Tuning a minibinder against a Dothideomycetes serine hydrolase domain-containing protein

An arginine on one of the target's helices stood out at this site, meeting both acidic and greasy side chains of the starting 66-residue minibinder. The target was a serine hydrolase domain-containing protein from Dothideomycetes. Nothing was tested at the bench; all structures and binding effects were computed.

Target sequence: MPSTYSQPVSKIPPTKPDTRSLPRILCLHGGGVNAAIFKAQSRSLIRHLQHSFRLVWADGPFFCDPHSDIIGVYSDYAPFRRWLRWLPEHPEIDEDTCIEEIGYAMRTAMEDDDREGGTGEWVGLMGFSQGAKLSASLLLEQQARETQARKEGTKIATGLTGIPSIRWRFGILLAGRAPLSNLNPELMKSDALVSAGNISEGFQFCKEVDEEATLHKPTLHVHGMADPGLHLHRKLLHEYCEDCTVTLVEWEGAHRIPLKSLDVDRVVDAIYDMAEMTGVKVLRTV

Starting binder: MKKKYTNEQAAEILAQAKAKVLGKNGELTEEQQAEADIFLKFLMLQGLSADEIYELMVDVFKDLKE

Backbone model:
């Protein structure tokens, strides 16, 4: 047995901060998961981030079977949810309804957090796998609205949550996946984007990403080097994101959220750097 | 091959992490204890060493102590 496992160790109790006034990050789970499971799996990130950010966990709008990776531990945490289809057996729902349901699910989490006392600015999106694809797609949709407003000399239109004045500043993309989904088909016509109602995985025609589908908003990309989907993480990073706006952290894990202190510290440092670059004040711990 | 731990090894990790933070006689609600048990089960599937699991469980008990 490892020596630290059996050694007496001094206790240093943690002090949980009051996060109610901190800048807020909306967290979007992977397919076949839910908000509670994603929060539970993110304990190490939460511990390191909670002094600087209030993390808010949204449930996706559609029910589905649980992801195989969570069945052994979280089988009792039904209902399991998705944002997007990734299997042919997932029910087809028209594009506009898919977009509306995603926006409503986000709004519900955000308004519930207001009722729980959250007052900080909404500054970031954090997602894992399908949630990371969605996070990047939401940033791209906001970029499209900003571009249109600039061309017209008008105020930026309200996004799909229906909450006015939401301006996401950055995205934290854990095991992110190409292609991106089109969350505003009135503004974006690019063939590199997948309809929000279509299957979101295995799309091959997205190889030619045009300027309309190129994300310029700051993003952190966290790639597990043993993840079978690494090629899709790299496609997102290299083809859908402008080179000067991305930060990359690579770690030796599989399709998982980093847990070890060394890996988490690197991710957290990158998050703090990105937040500061976008004008968010952060208090770094330890 | 994933790392496997016996039920006895898992119970020992949990007991030592709990004692480290809460003392030998520290108490949790049934819900808090279930949360710790489930997270330990999750960690055992992540390919972590026993020392890494112990340290993460210490953090769990620090969070629950509040």

That arginine was target Arg43. Binder helix 2 lay against it and target Val73, Tyr74, Tyr77 and Leu259, while helix 3 reached target Arg43, Arg47 and Lys260. Every mutation below was in the binder, made on the best design so far.

1. With Phe39 to Glu, Gln46 to Met and Lys65 to Phe, affinity was estimated to be lower than the starting design's. Phe39 had rested against target Arg43, Gln46 had hydrogen-bonded to target Arg256, and Lys65 had no stable partner. The mutant could not be placed reliably, so lost packing and hydrogen bonding were only plausible causes.

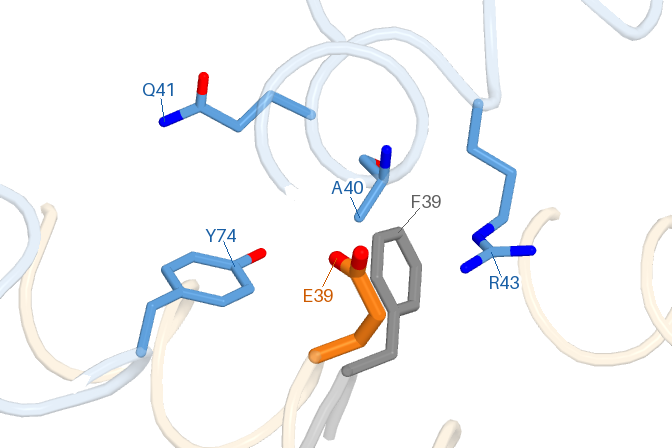
Phe39 to Glu, with the old side chain gray, the new one orange, and target Ala40, Gln41, Arg43 and Tyr74 blue. Throughout, dashed lines are the polar contacts of just the one model drawn; the description keeps to bonds found in a majority of the models.

2. Mutant: Lys2 to Leu, Glu35 to Thr and Phe42 to Trp; predicted classification: affinity-reducing. Lys2 had sat near the like-charged target Arg256, but any relief was apparently outweighed. Thr35 could not keep the salt bridge to target Arg43, and tryptophan may have crowded the space among target Gln41, Val73, Tyr74 and Leu259.

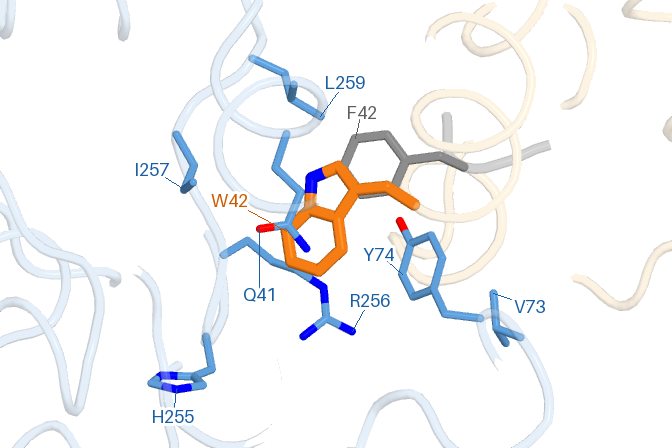
Phe42 to Trp among target Gln41, Val73, Tyr74 and Leu259.

3. The call for Lys62 to Met and Asp63 to Val: predicted binding was down. On helix 3, Lys62 had only grazed target Arg47, whereas Asp63 had formed salt bridges with target Arg43 and Arg47, making the lost acid the likelier cause.

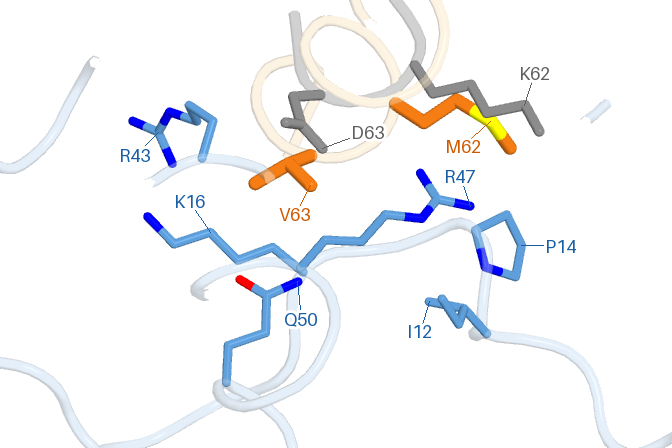
Asp63 to Val and Lys62 to Met near target Lys16, Arg43 and Arg47.

4. For Ala50 to Leu, Val60 to Thr and Glu66 to Leu, estimated affinity was higher than that of the best design so far. Position 50 had no lasting contact either way, and Thr60 and Leu66 merely brushed target Arg43 and Thr15, respectively, where their predecessors had packed. These local changes did not explain the gain, though binder Asp37, Ile38 and Phe39 newly met target Tyr77, Ile37 and Gln41, respectively. All three mutations were kept.

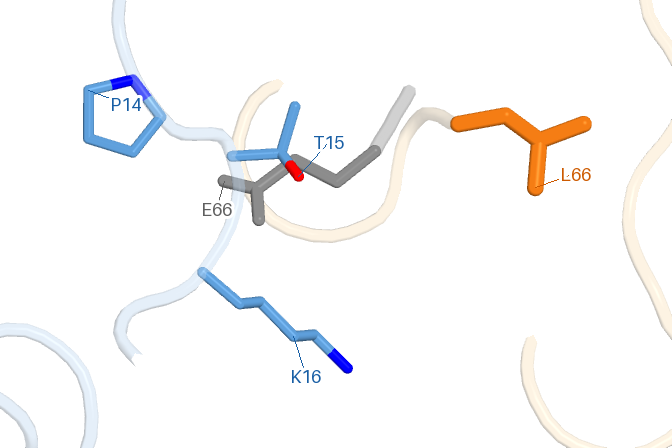
Glu66 to Leu beside target Pro14, Thr15 and Lys16.

5. Mutant: Phe42 to Tyr and Leu64 to Gln; predicted classification: affinity-enhancing. The ring at 42 stayed against target Gln41, Arg256 and Leu259 and gained a hydrogen bond to the backbone of target Ile257, although packing there and a backbone bond to target Tyr74 dropped out. Position 64 lost a faint touch on target Arg43. The new hydroxyl seemed the likelier contributor, and both mutations were carried forward.

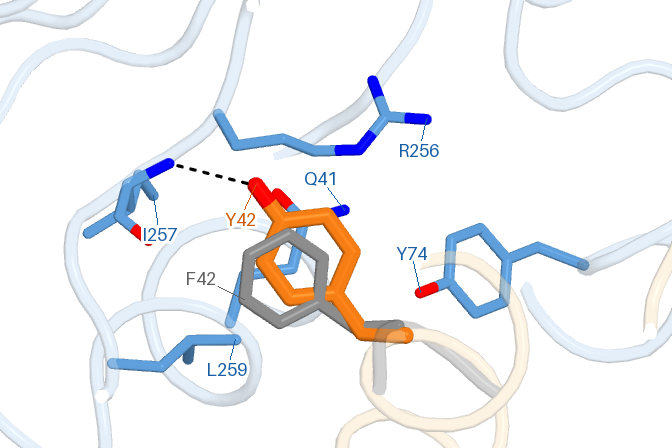
Phe42 to Tyr with target Gln41, Arg256, Ile257 and Leu259.

6. The call for Tyr42 to Arg and Leu43 to Val: modelled binding was sharply down. Both original helix 2 residues had leaned on target Leu259. No dependable complex emerged, but arginine would have put positive charge near target Arg256, and valine has less reach than leucine.

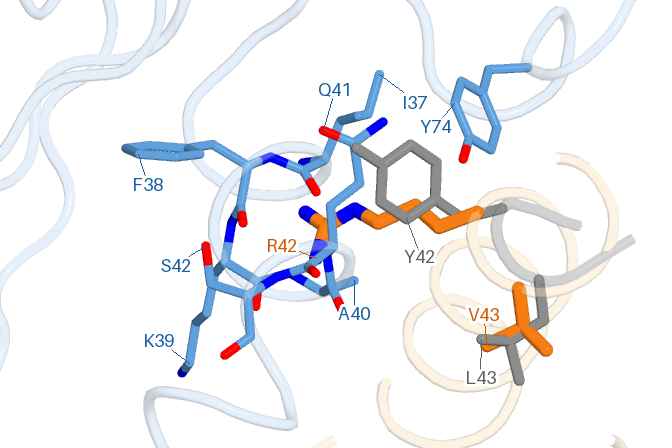
Tyr42 to Arg and Leu43 to Val, overlaid on the earlier pose, with target Ala40, Gln41 and Tyr74.

7. With Tyr42 to Lys, Thr60 to Met and Asp63 to Phe, affinity was estimated to be far below that of the best design so far. The ring at 42 and the salt bridges to target Arg43 and Arg47 went together, while a longer side chain replaced Thr60 beside target Arg43. Any of these could have hurt.

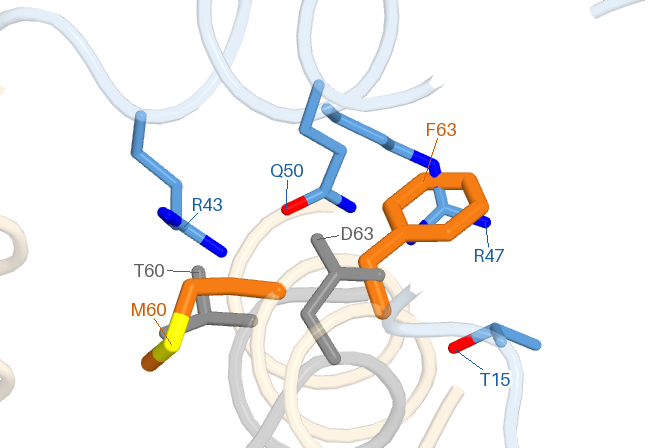
Asp63 to Phe and Thr60 to Met, overlaid on the earlier pose, with target Arg43 and Arg47.

8. Mutant: Glu35 to Asp, Tyr42 to Thr and Leu43 to Trp; predicted classification: strongly affinity-reducing. Glu35 had been paired with target Lys39, which a shorter acid might miss. Threonine probably could not fill the tyrosine's space, and tryptophan may have been too bulky against target Leu259.

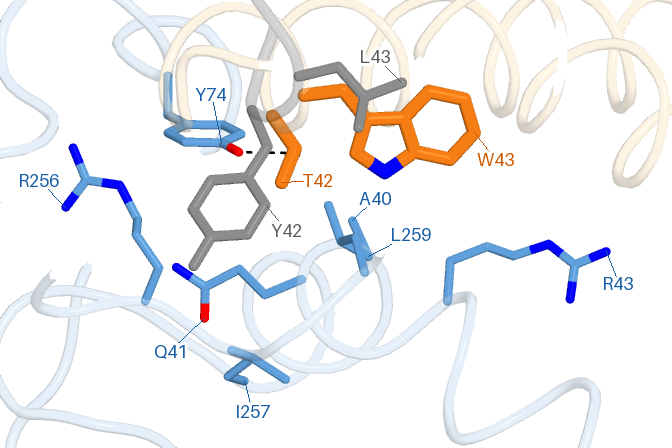
Tyr42 to Thr and Leu43 to Trp near target Gln41, Ile257 and Leu259.

9. The call for Leu43 to Asn and Lys62 to His: computed binding fell steeply. Lys62 had no regular partner, so suspicion fell on placing a polar amide where Leu43 had made hydrophobic contact with target Leu259.

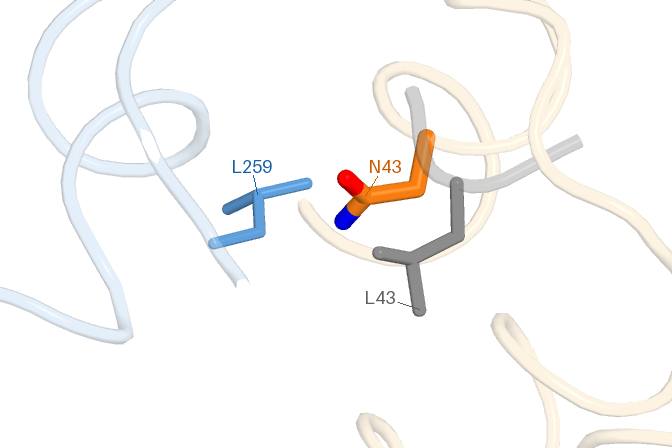
Leu43 to Asn beside target Leu259.

10. For Leu43 to Asp and Leu56 to Met, estimated affinity was much lower than that of the best design so far. Leu56 had only skimmed target Ser44 and Leu259. Burying a charge is costly, so an acid at 43 facing target Leu259 was the more plausible problem.

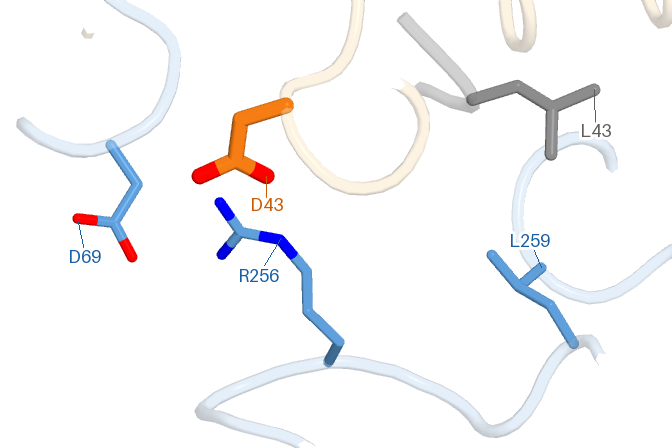
Leu43 to Asp, overlaid on the earlier pose, with target Asp69, Arg256 and Leu259.

11. Mutant: Tyr42 to Trp and Asp63 to Ser; predicted classification: strongly affinity-reducing. Tryptophan lacked the hydroxyl that presumably bonded to target Ile257, and serine had no charge to offer target Arg43 and Arg47. The two effects could not be separated.

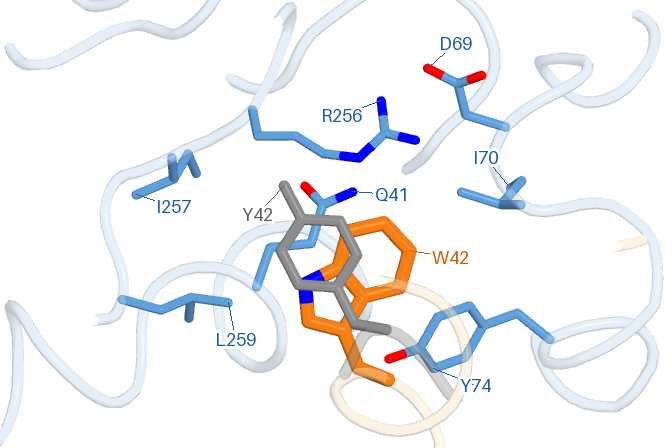
Tyr42 to Trp among target Gln41, Tyr74, Ile257 and Leu259.

12. The call for Asp59 to Glu and Asp63 to Glu: predicted binding was up. Asp59 had by then simply lain against target Arg47; Glu59 formed a salt bridge with it, and Glu63 kept the bridges to target Arg43 and Arg47. An extra methylene probably eased the acids' reach. Binder Tyr42 and Leu66 also settled against target Ile257 and Thr15, respectively. Both mutations were kept.

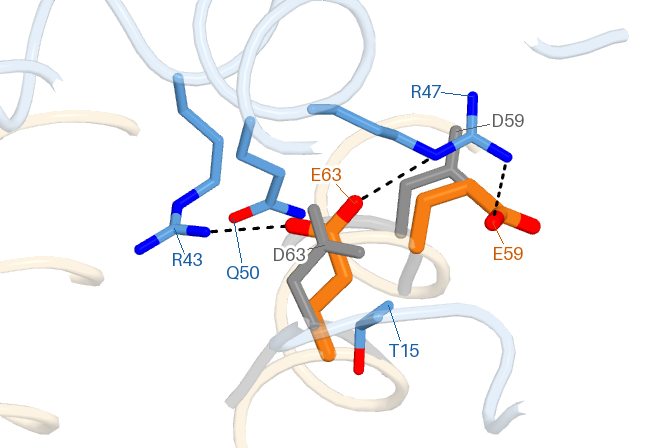
Asp59 to Glu and Asp63 to Glu with target Arg43 and Arg47.

13. With Gln46 to Ile, Glu63 to Arg and Leu66 to Phe, affinity was estimated to be far lower than that of the best design so far. Isoleucine could not reproduce Gln46's hydrogen bond to the backbone of target Ile257, and Arg63 likely repelled the target arginines. Leu66 had sat against target Pro14 and Thr15, but without a trustworthy placement the phenylalanine's role stayed unclear.

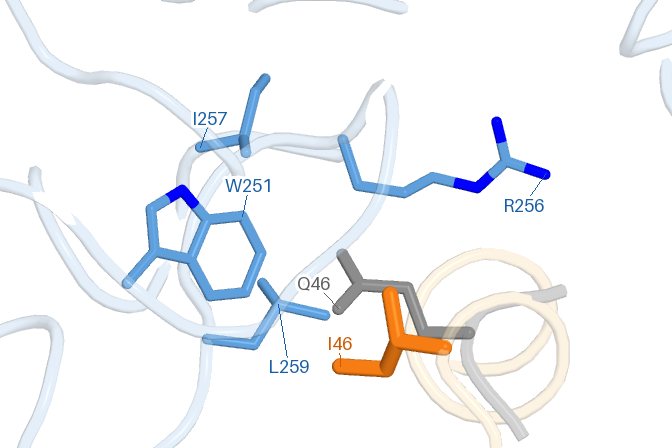
Gln46 to Ile, overlaid on the earlier pose, with target Trp251, Arg256, Ile257 and Leu259.

14. Mutant: Lys41 to Glu, Tyr42 to Phe and Glu63 to Gln; predicted classification: strongly affinity-reducing. The binder shifted. Position 41 left target Val73 and Tyr74, Phe42 moved to target Arg177, Gly229 and Leu232, and Gln63 hydrogen-bonded to the backbone of target Ile199. Binder Ala34 and Asp37 also let go of target Tyr77. Together, the mutations apparently removed too many anchors.

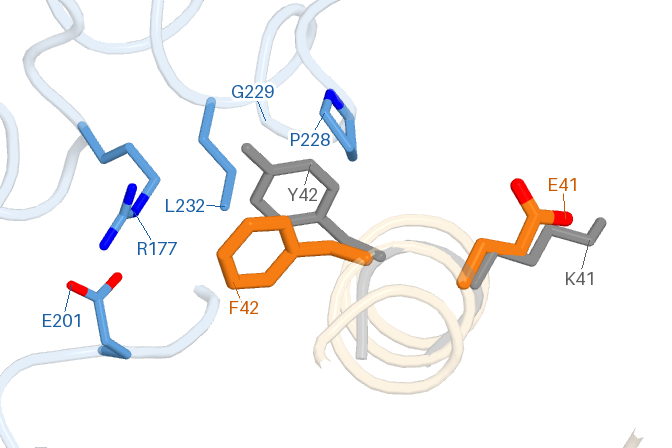
Tyr42 to Phe and Lys41 to Glu, with the old binder overlaid on the new pose, near target Arg177, Gly229 and Leu232.

15. The call for Ile38 to Ala and Leu66 to Arg: expected binding was far down. Ile38 had nestled among target Ile37, Ala40, Tyr74 and Tyr77, where alanine probably left a gap. Arginine may also have suited target Pro14 and Thr15 less well than leucine.

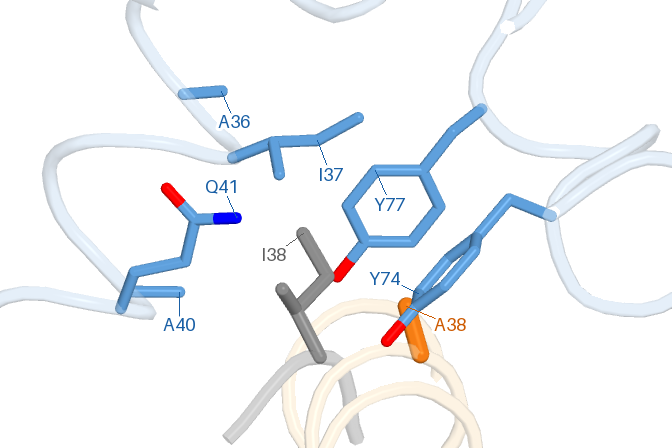
Ile38 to Ala among target Ile37, Ala40, Tyr74 and Tyr77.

16. For Glu35 to His, Tyr42 to Phe and Glu59 to Gln, estimated affinity was far below that of the best design so far. Glu35 and Glu59 had paired with target Arg43 and Arg47, respectively, and Tyr42 had bonded to target Ile257. Losing both charges and the hydroxyl plausibly explained why no convincing complex appeared.

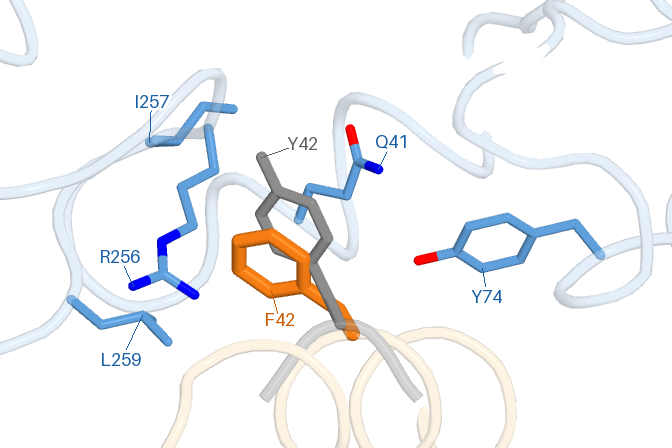
Tyr42 to Phe with target Gln41, Arg256, Ile257 and Leu259.

The best design overall was mutant 12, with a confidently modelled interface and far better predicted binding than the start. It carried Phe42 to Tyr, Ala50 to Leu, Asp59 to Glu, Val60 to Thr, Asp63 to Glu, Leu64 to Gln and Glu66 to Leu.

Final binder: MKKKYTNEQAAEILAQAKAKVLGKNGELTEEQQAEADIFLKYLMLQGLSLDEIYELMVETFKEQKL

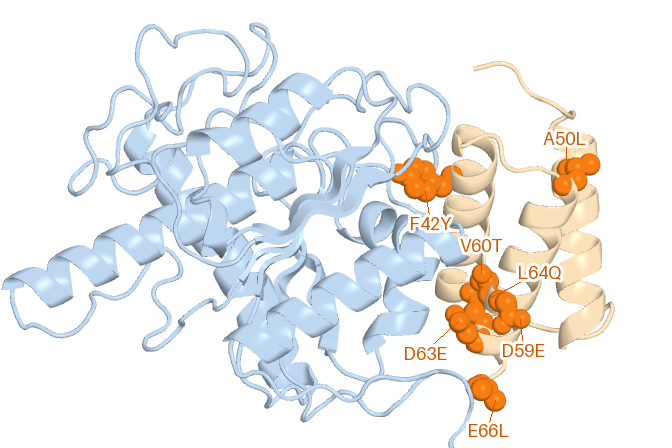
The final complex, with the target pale blue, the binder pale orange and side chains that differ from the start as orange spheres.

No mutation was tried alone, so the preferences at each position remained inferences. On binder helix 2, the predictions favored a sizeable hydrophobe at 38 against target Tyr74 and Tyr77, Phe39 and Leu43 against target Leu259, and Tyr42 and Gln46 hydrogen-bonding to the backbone of target Ile257. They favored glutamates at binder 35, 59 and 63 to meet target Arg43 and Arg47. They disfavored combinations that shrank Ile38, replaced Tyr42, made Leu43 polar or changed its size, or put a neutral or positive side chain at 63.